# A nanobody against the ribonuclease VapC

The surface this nanobody covered on VapC, a ribonuclease from a Nitrospirota bacterium, was built mostly of helices and their connecting loops, with nonpolar side chains lying among charged ones. All structures and binding effects described here were computed, and only experiments could confirm them.

Target sequence: MNDYLLDSDVIIWFLRGKKEVVAFLKNLPKERLLGCSPLSIIEIKLGVRKGEEDATNQFFNALKIWEMDREIAEEAAGYIVSYRKKGIALDFVDATIAATCKLRNLTLLTYNSDHYPMQDIAKYKMPQLTM

Starting nanobody: EVQLVESGGGLVQPGGSLRLSCAASGSISDVGALAWYRQAPGKGRELVAGINPLDRITYADSVKGRFTISRDNAKNTLYLQMNSLRPEDTAVYYCAFQDLLLGSPGPRPYWGQGTLVTVSS

Co-folded model of the target and the binder:
């Protein structure tokens, strides 16, 4: 059974209190780690408002942060080059998240699954969001 | 507007057990962390056990295997079961809630007023 990696969008839905996402993440098996890429810390902190920094930091303290090392950087570059040859421009952050999931055997939790065309990573079927 | 009230403290012999309760008034956000802290005389407040915003539990090394944190969402109550008590567990025990919901007006933790636990012969 794989541990889980949360994409930035899932983290934001949780911190905004979207009830489907909150319940879903709390009901994941307790023996599995929940983590994120350090790139998600960057993305989320670029969007926080005044007074939200402490809550955001404390949430990241509850996650395993999967560091980007040379192997992940090389795999991310491989994804970008390979999909460019197919006419698909992968975003730098998405490629790094995908490489992290592949090399660390993590199941990706995201509502942006169309940003992850690669078939060699596991993607969780997320609960449907309601309006 | 959340108020936290601890109860269940008292005097107990070494090796004994106590169960602490923390009743919350008002609505506790589903996006937050709950914890028990303690403060012995002359020392700083230290984390004893916590339930993080993803419902994952942690314990201080000094209490692992002896203390159990739990909660009853229907009663808005946090518990700390303390077994195999030692004199060094003597402290005022505080319950805390930290709301992590973005857009909320106050990021400060809410604290209870504390309940005294004394472990002595």
């Amino acid at each position: 059974m794989n541990d889980y990696l949360l994409d930035s969008d899932v983290i934001i839905w949780f911190l905004r209190g979207k009830k489907e996402v909150v319940a879903f993440l709390k009901n994941l098996p307790k023996e599995r780690l929940l983590g994120c890429s350090p790139l998600s810390i960057i993305e989320i902190k670029l969007g926080v408002r005044k007074g939200e920094e402490d809550a955001t930091n404390q949430f990241f303290n509850a996650l395993k942060i999967w560091e980007m090392d040379r192997e992940i950087a090389e795999e991310a570059a491989g994804y970008i080059v390979s999909y460019r040859k197919k006419g698909i421009a992968l975003d730098f952050v998405d490629a790094t998240i995908a490489a992290t999931c592949k090399l660390r055997n993590l199941t990706l939790l995201t509502y942006n699954s169309d940003h992850y065309p690669m078939q060699d990573i596991a993607k969780y079927k997320m609960p449907q969001l309601t309006m | 507007e959340v108020q936290l009230v601890e109860s269940g403290g008292g005097l107990v012999q070494p090796g004994g057990s106590l169960r602490l309760s923390c009743a919350a008034s008002g609505s506790i956000s589903d996006v937050g962390a709950l914890a028990w802290y303690r403060q012995a005389p002359g020392k700083g407040r230290e984390l004893v056990a916590g339930i993080n915003p993803l419902d994952r539990i942690t314990y201080a090394d000094s209490v692992k295997g002896r203390f159990t944190i739990s909660r009853d969402n229907a009663k808005n109550t946090l518990y700390l079961q303390m077994n195999s008590l030692r004199p060094e567990d003597t402290a005022v025990y505080y319950c805390a809630f930290q709301d992590l919901l973005l857009g909320s007006p106050g990021p400060r933790p809410y604290w209870g007023q504390g309940t005294l636990v004394t472990v002595s012969s």

Residues are numbered sequentially along each chain, not by an antibody scheme. Each round changed the best nanobody so far, called the template, and was compared with it.

1. The first change was R to N at position 56, in CDR2. The arginine had hydrogen-bonded to the backbone of target P29 and R32 and rested against K30 and L34. The modelled interaction got weaker. Asparagine only grazed K30, so the arginine's reach probably outweighed the cost of sitting near that positive lysine.

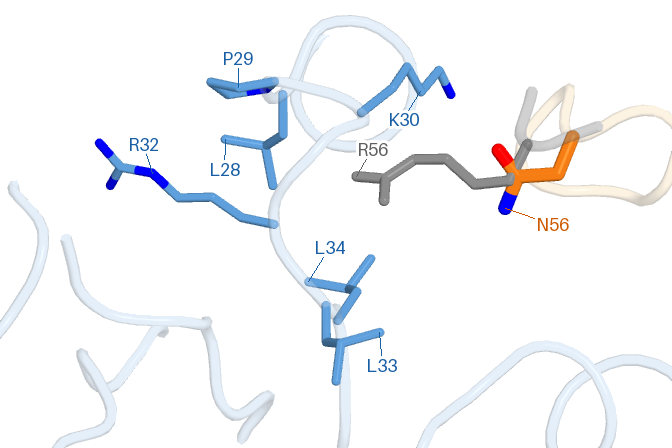
R to N at position 56 beside target P29, K30, R32 and L34, with the old side chain gray, the new one orange and the target's residues blue. Each close-up shows one of several predicted models, with close polar atoms joined by dashes; a bond that most other predictions lack is treated as absent in the text.

2. Next came P to H at position 53 and P to S at position 107. The first proline had lain against target F14 and F59, while the second had no steady contact. The result was a large predicted loss. H53 still met both phenylalanines and S107 skimmed the surface, but binder N52 lost target A62 and binder L54 lost F59. Histidine may have unsettled CDR2, although removing either rigid proline could have contributed.

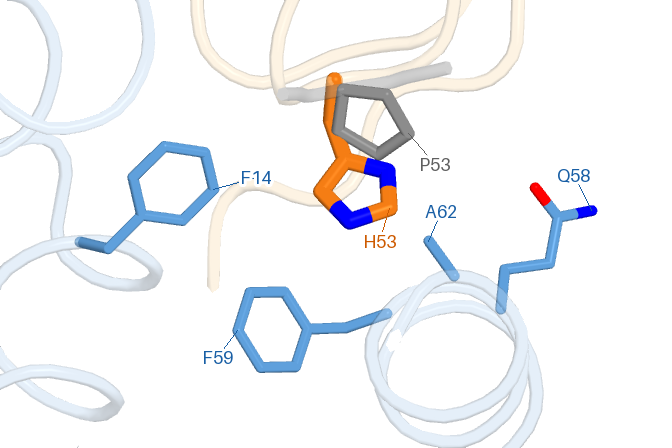
P to H at position 53, with target F14, Q58, F59 and A62.

3. In CDR1, A became I at position 33, where alanine had made no lasting contact. Predicted affinity increased, and this became the template. Isoleucine just reached target Q58. It may have filled spare space, though so light a touch explained little.

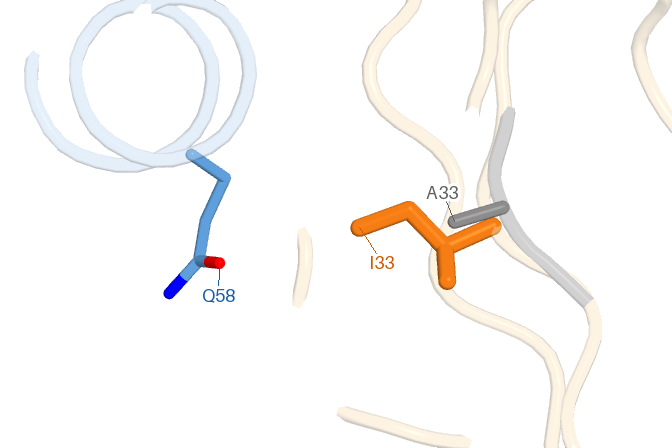
A to I at position 33, near target Q58.

4. This round changed G to Y at position 103, a CDR3 residue that had brushed target E52. It was predicted to be very harmful. Tyrosine only skirted target R16 and R49, and binder P107 lost target D54. The loop may have needed glycine's small size or backbone freedom.

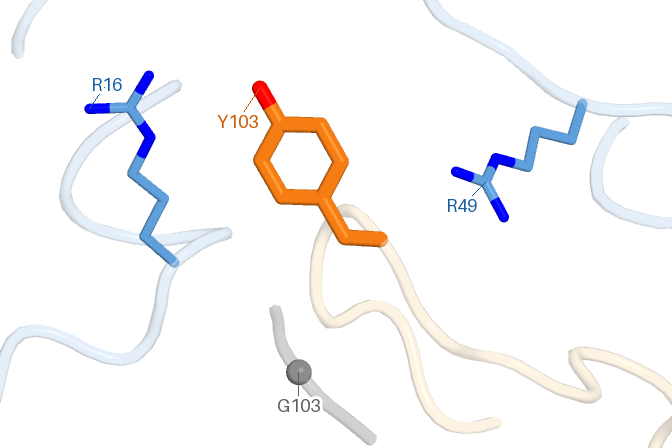
G to Y at position 103 near target R16 and R49, with the old binder laid onto the new pose.

5. I became T at position 33, replacing the light touch on target Q58. Predicted affinity decreased. Threonine, like the original alanine, found no steady partner, suggesting that a longer nonpolar side chain suited this spot.

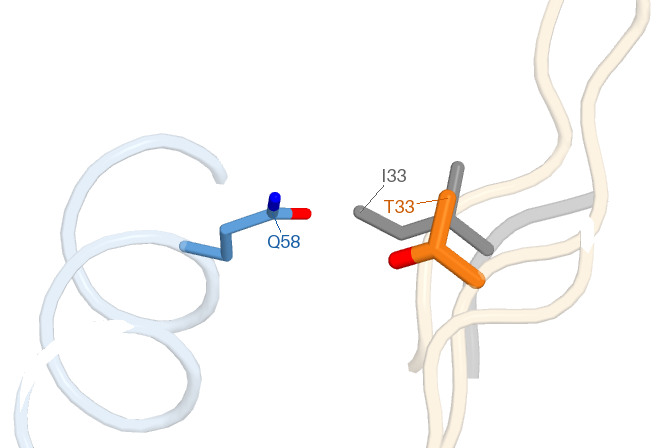
I to T at position 33, with target Q58.

6. N to D at position 52 was paired with P to I at position 109. The asparagine had rested on target A62, and the proline had no regular partner. Together they were predicted to be harmless but no help. D52 kept A62, a contact that apparently did not need the amide, and I109 made no steady contact.

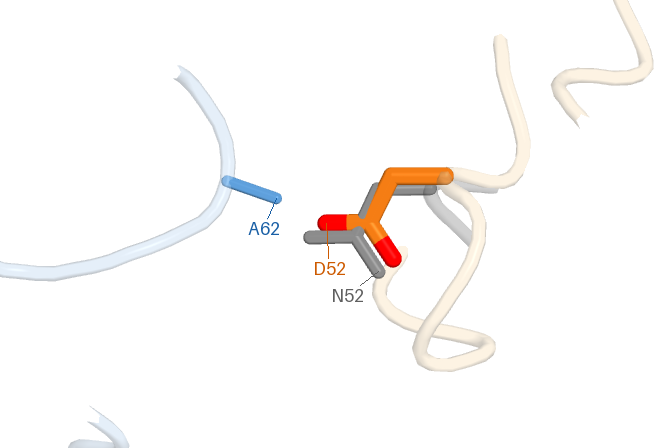
N to D at position 52, beside target A62.

7. L was changed to V at position 100, where leucine had spanned target A55, Q58 and F59. This brought a predicted loss. Valine kept only A55, and nearby contacts rearranged, with binder V31 and L101 losing target L15 and R16, respectively. The shorter side chain probably could not cover the same stretch of helix.

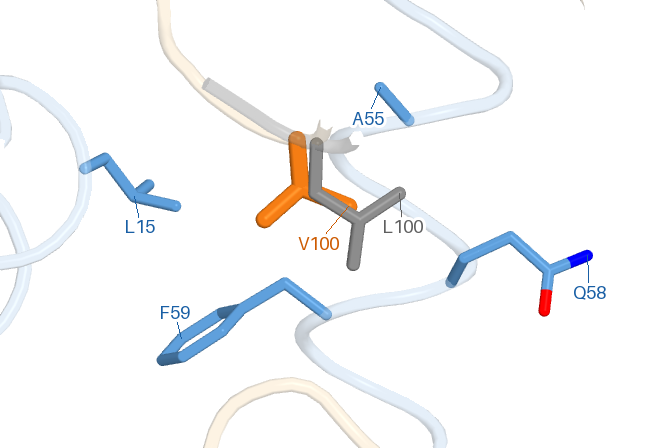
L to V at position 100, with target L15, A55, Q58 and F59.

8. CDR2 received L to F at position 54 and T to S at position 58. The leucine had sat among target F14, L25, L34 and F59, while the threonine had no steady contact. The modelled interaction got stronger, and both changes entered the template. F54 kept those partners, added A62 and L63, and made a backbone hydrogen bond to K30. With S58 still uninvolved, fuller filling of the hydrophobic pocket was the likely reason, though neither change was tested alone.

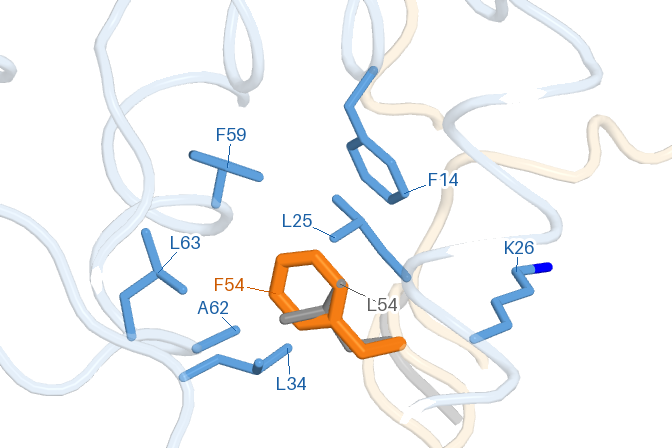
L to F at position 54, among target F14, L25, L34, F59, A62 and L63.

9. N to D at position 52 and P to I at position 109 were tried on this template, where N52 still touched target A62 and P109 had no stable partner. Predicted affinity was essentially unchanged. D52 again kept A62 and I109 again found nothing to hold, leaving the interface much as before.

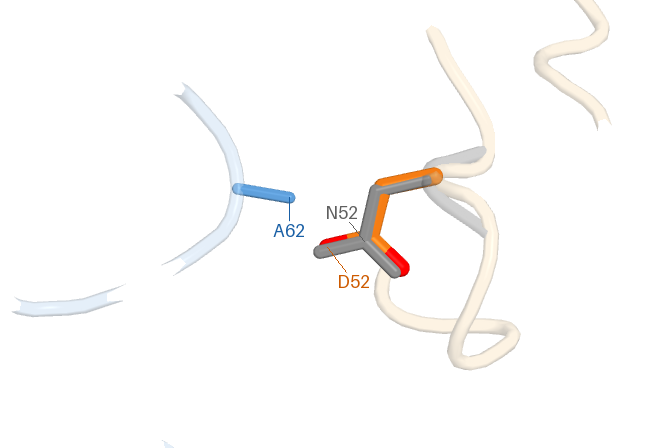
N to D at position 52, next to target A62.

10. In CDR3, Q to T at position 98 accompanied P to I at position 109. The glutamine had leaned on target Q58, and the proline had lacked a contact. The pair was predicted to be helpful and was carried forward. T98 lay against target A55 and Q58 and hydrogen-bonded to Q58, while I109 now met D54 and A55. The backbone hydrogen bond of binder G103 moved from target E52 to R49. Since I109 had been idle earlier, threonine may have let the loop settle so that both could engage.

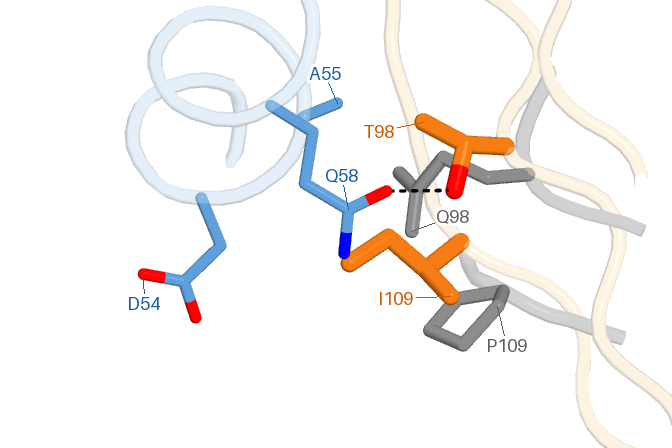
Q to T at position 98 and P to I at position 109, with target D54, A55 and Q58.

11. F to D at position 54 came with L to Y at position 100. The phenylalanine had filled the hydrophobic pocket, and the leucine had touched target A55 and F59. Predicted affinity fell sharply. The nanobody shifted on the target: D54 of the binder lost L34, F59 and L63, and Y100 traded F59 for L15 and E52. A charge in a nonpolar pocket was a plausible cause, but the bulky tyrosine may have shared the blame.

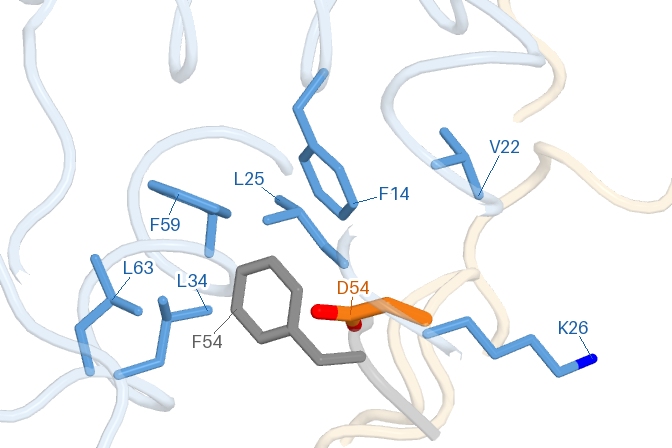
F to D at position 54, with target F14, L25, K26, L34, F59 and L63.

12. V became G at position 31, and F became S at position 54. The valine had covered target F14 and L15, next to the phenylalanine's pocket. The predicted loss was large. No reliable binding pose emerged, so new contacts could not be assigned. Stripping both side chains presumably removed too much nonpolar surface.

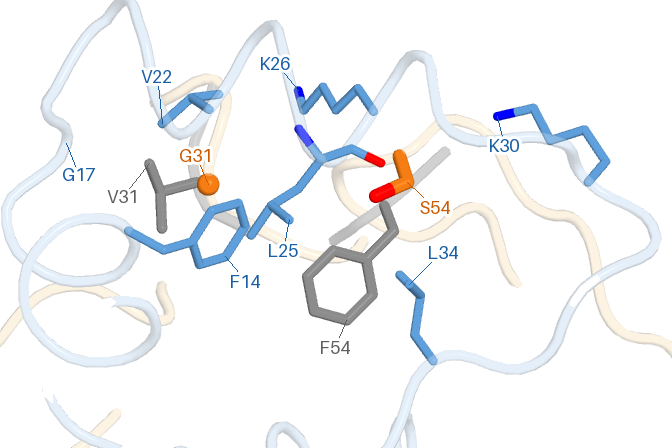
V to G at position 31 and F to S at position 54 near target F14, L25 and L34, with the variant laid onto the earlier design's pose.

13. R to Y at position 56 was combined with I to D at position 109. The arginine had bonded to the backbone of target P29 and R32, and the isoleucine had rested on D54 and A55. The modelled interaction weakened. Y56 kept the R32 bond but lost P29 and L34. D109 made no steady contact, perhaps repelled by target D54, and binder T98 lost its hydrogen bond to Q58. Either change could have been responsible.

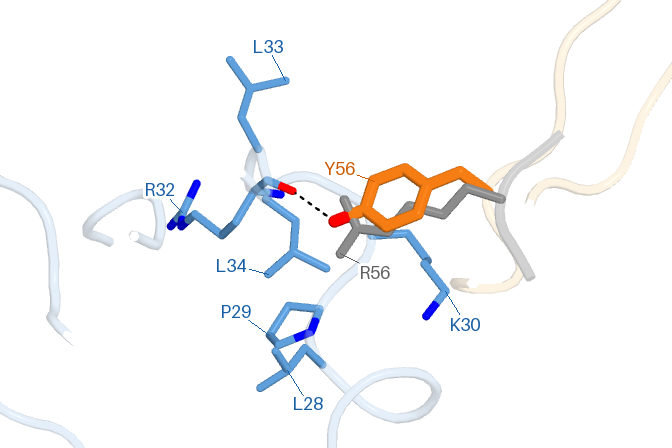
R to Y at position 56, with target P29, K30, R32 and L34.

14. R was changed to T at position 108, where arginine had only brushed target A55. The change was predicted to be neutral. Threonine brushed A55 too, suggesting that this side chain mattered little to the interface.

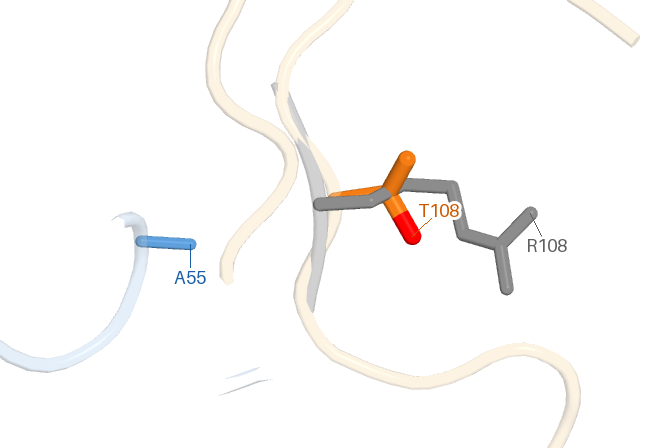
R to T at position 108, near target A55.

15. This round made G to K at position 103 and I to R at position 109. The glycine's backbone had bonded to target R49, and the isoleucine had touched D54 and A55. The pair was predicted to be harmful. R109 formed a salt bridge with target D54 and met Q58, but K103 had no steady contact and binder T98 lost Q58. The salt bridge apparently did not repay those losses.

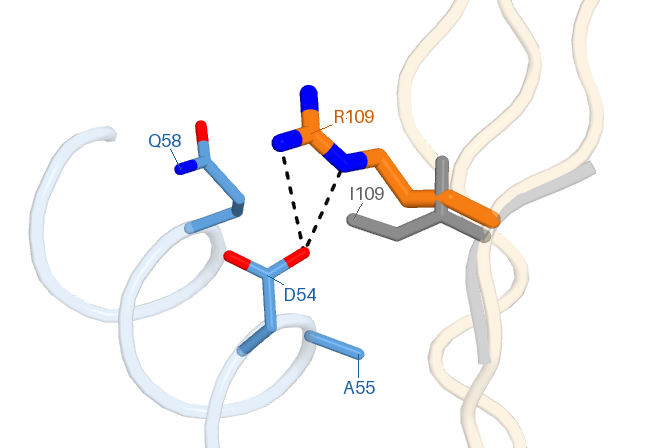
I to R at position 109, with target D54, A55 and Q58.

16. V to Y at position 31 joined I to T at position 109. The valine had lain on target F14 and L15, and the isoleucine on D54 and A55. The modelled interaction became much weaker. Y31 left L15 and hydrogen-bonded to the backbone of target G17 and K19, while T109 lost its hold. The backbone bonds from binder D30 and F54 to target K26 and K30 also vanished, so the larger ring may have displaced its neighbors, though its effect was not isolated.

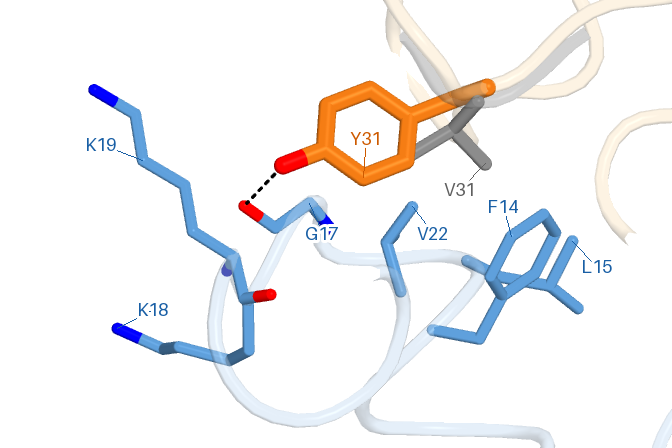
V to Y at position 31, with target F14, L15, G17, K19 and V22.

17. D became R at position 30, and P became L at position 105. The aspartate had made a salt bridge with target K19 and a backbone hydrogen bond to K26, while the proline had grazed R49 and E52. Predicted affinity dropped steeply. R30 only skimmed K26, L105 had no steady contact, and binder T98 lost A55 and Q58. A positive charge near the lysines probably hurt, and losing the proline may have reshaped CDR3.

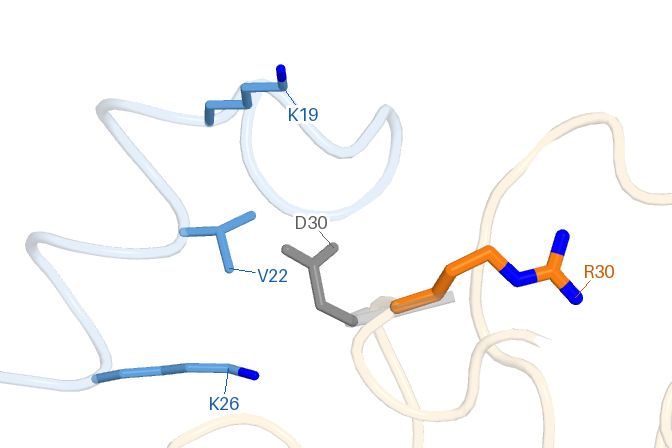
D to R at position 30, with target K19, V22 and K26.

The best design was the template from round 10, carrying I33, F54, S58, T98 and I109. It had a confidently modelled interface and a large predicted gain over the start.

Final nanobody: EVQLVESGGGLVQPGGSLRLSCAASGSISDVGILAWYRQAPGKGRELVAGINPFDRISYADSVKGRFTISRDNAKNTLYLQMNSLRPEDTAVYYCAFTDLLLGSPGPRIYWGQGTLVTVSS

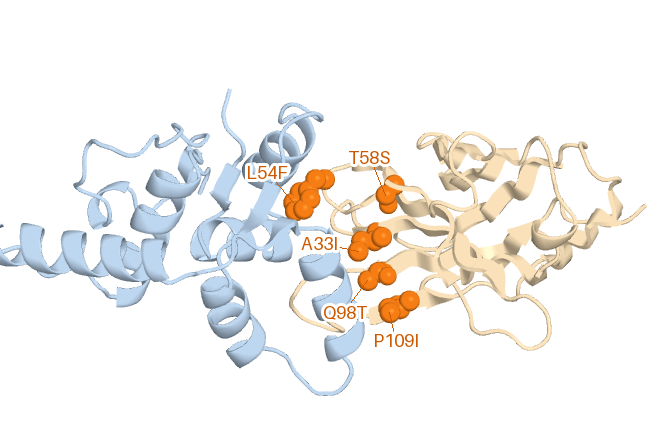
The final complex, with the target pale blue, the binder pale orange and side chains that differ from the start as orange spheres.

Against this target, the predictions favored a hydrophobic center: an aromatic side chain at binder position 54 for the pocket of F14, L25, L34, F59 and L63, flanked by the binder's compact V31 and P53 and by L100 reaching target F59. At the rim, they favored acidic binder residues D30 and D55 facing target K19 and K26, and the long binder R56 reaching the loop backbone. Along the target helix bearing D54, A55 and Q58, they favored isoleucine at binder position 33 and T98 together with I109.

Binder positions 52 and 108 tolerated the changes tried. The predictions argued against shortening the side chains at 33, 56 or 100, or replacing G103. With less certainty, because the changes came in pairs, they also disfavored small or charged residues at 54, glycine or a bulky ring at 31, histidine at 53, a positive charge at 30 and polar residues at 109.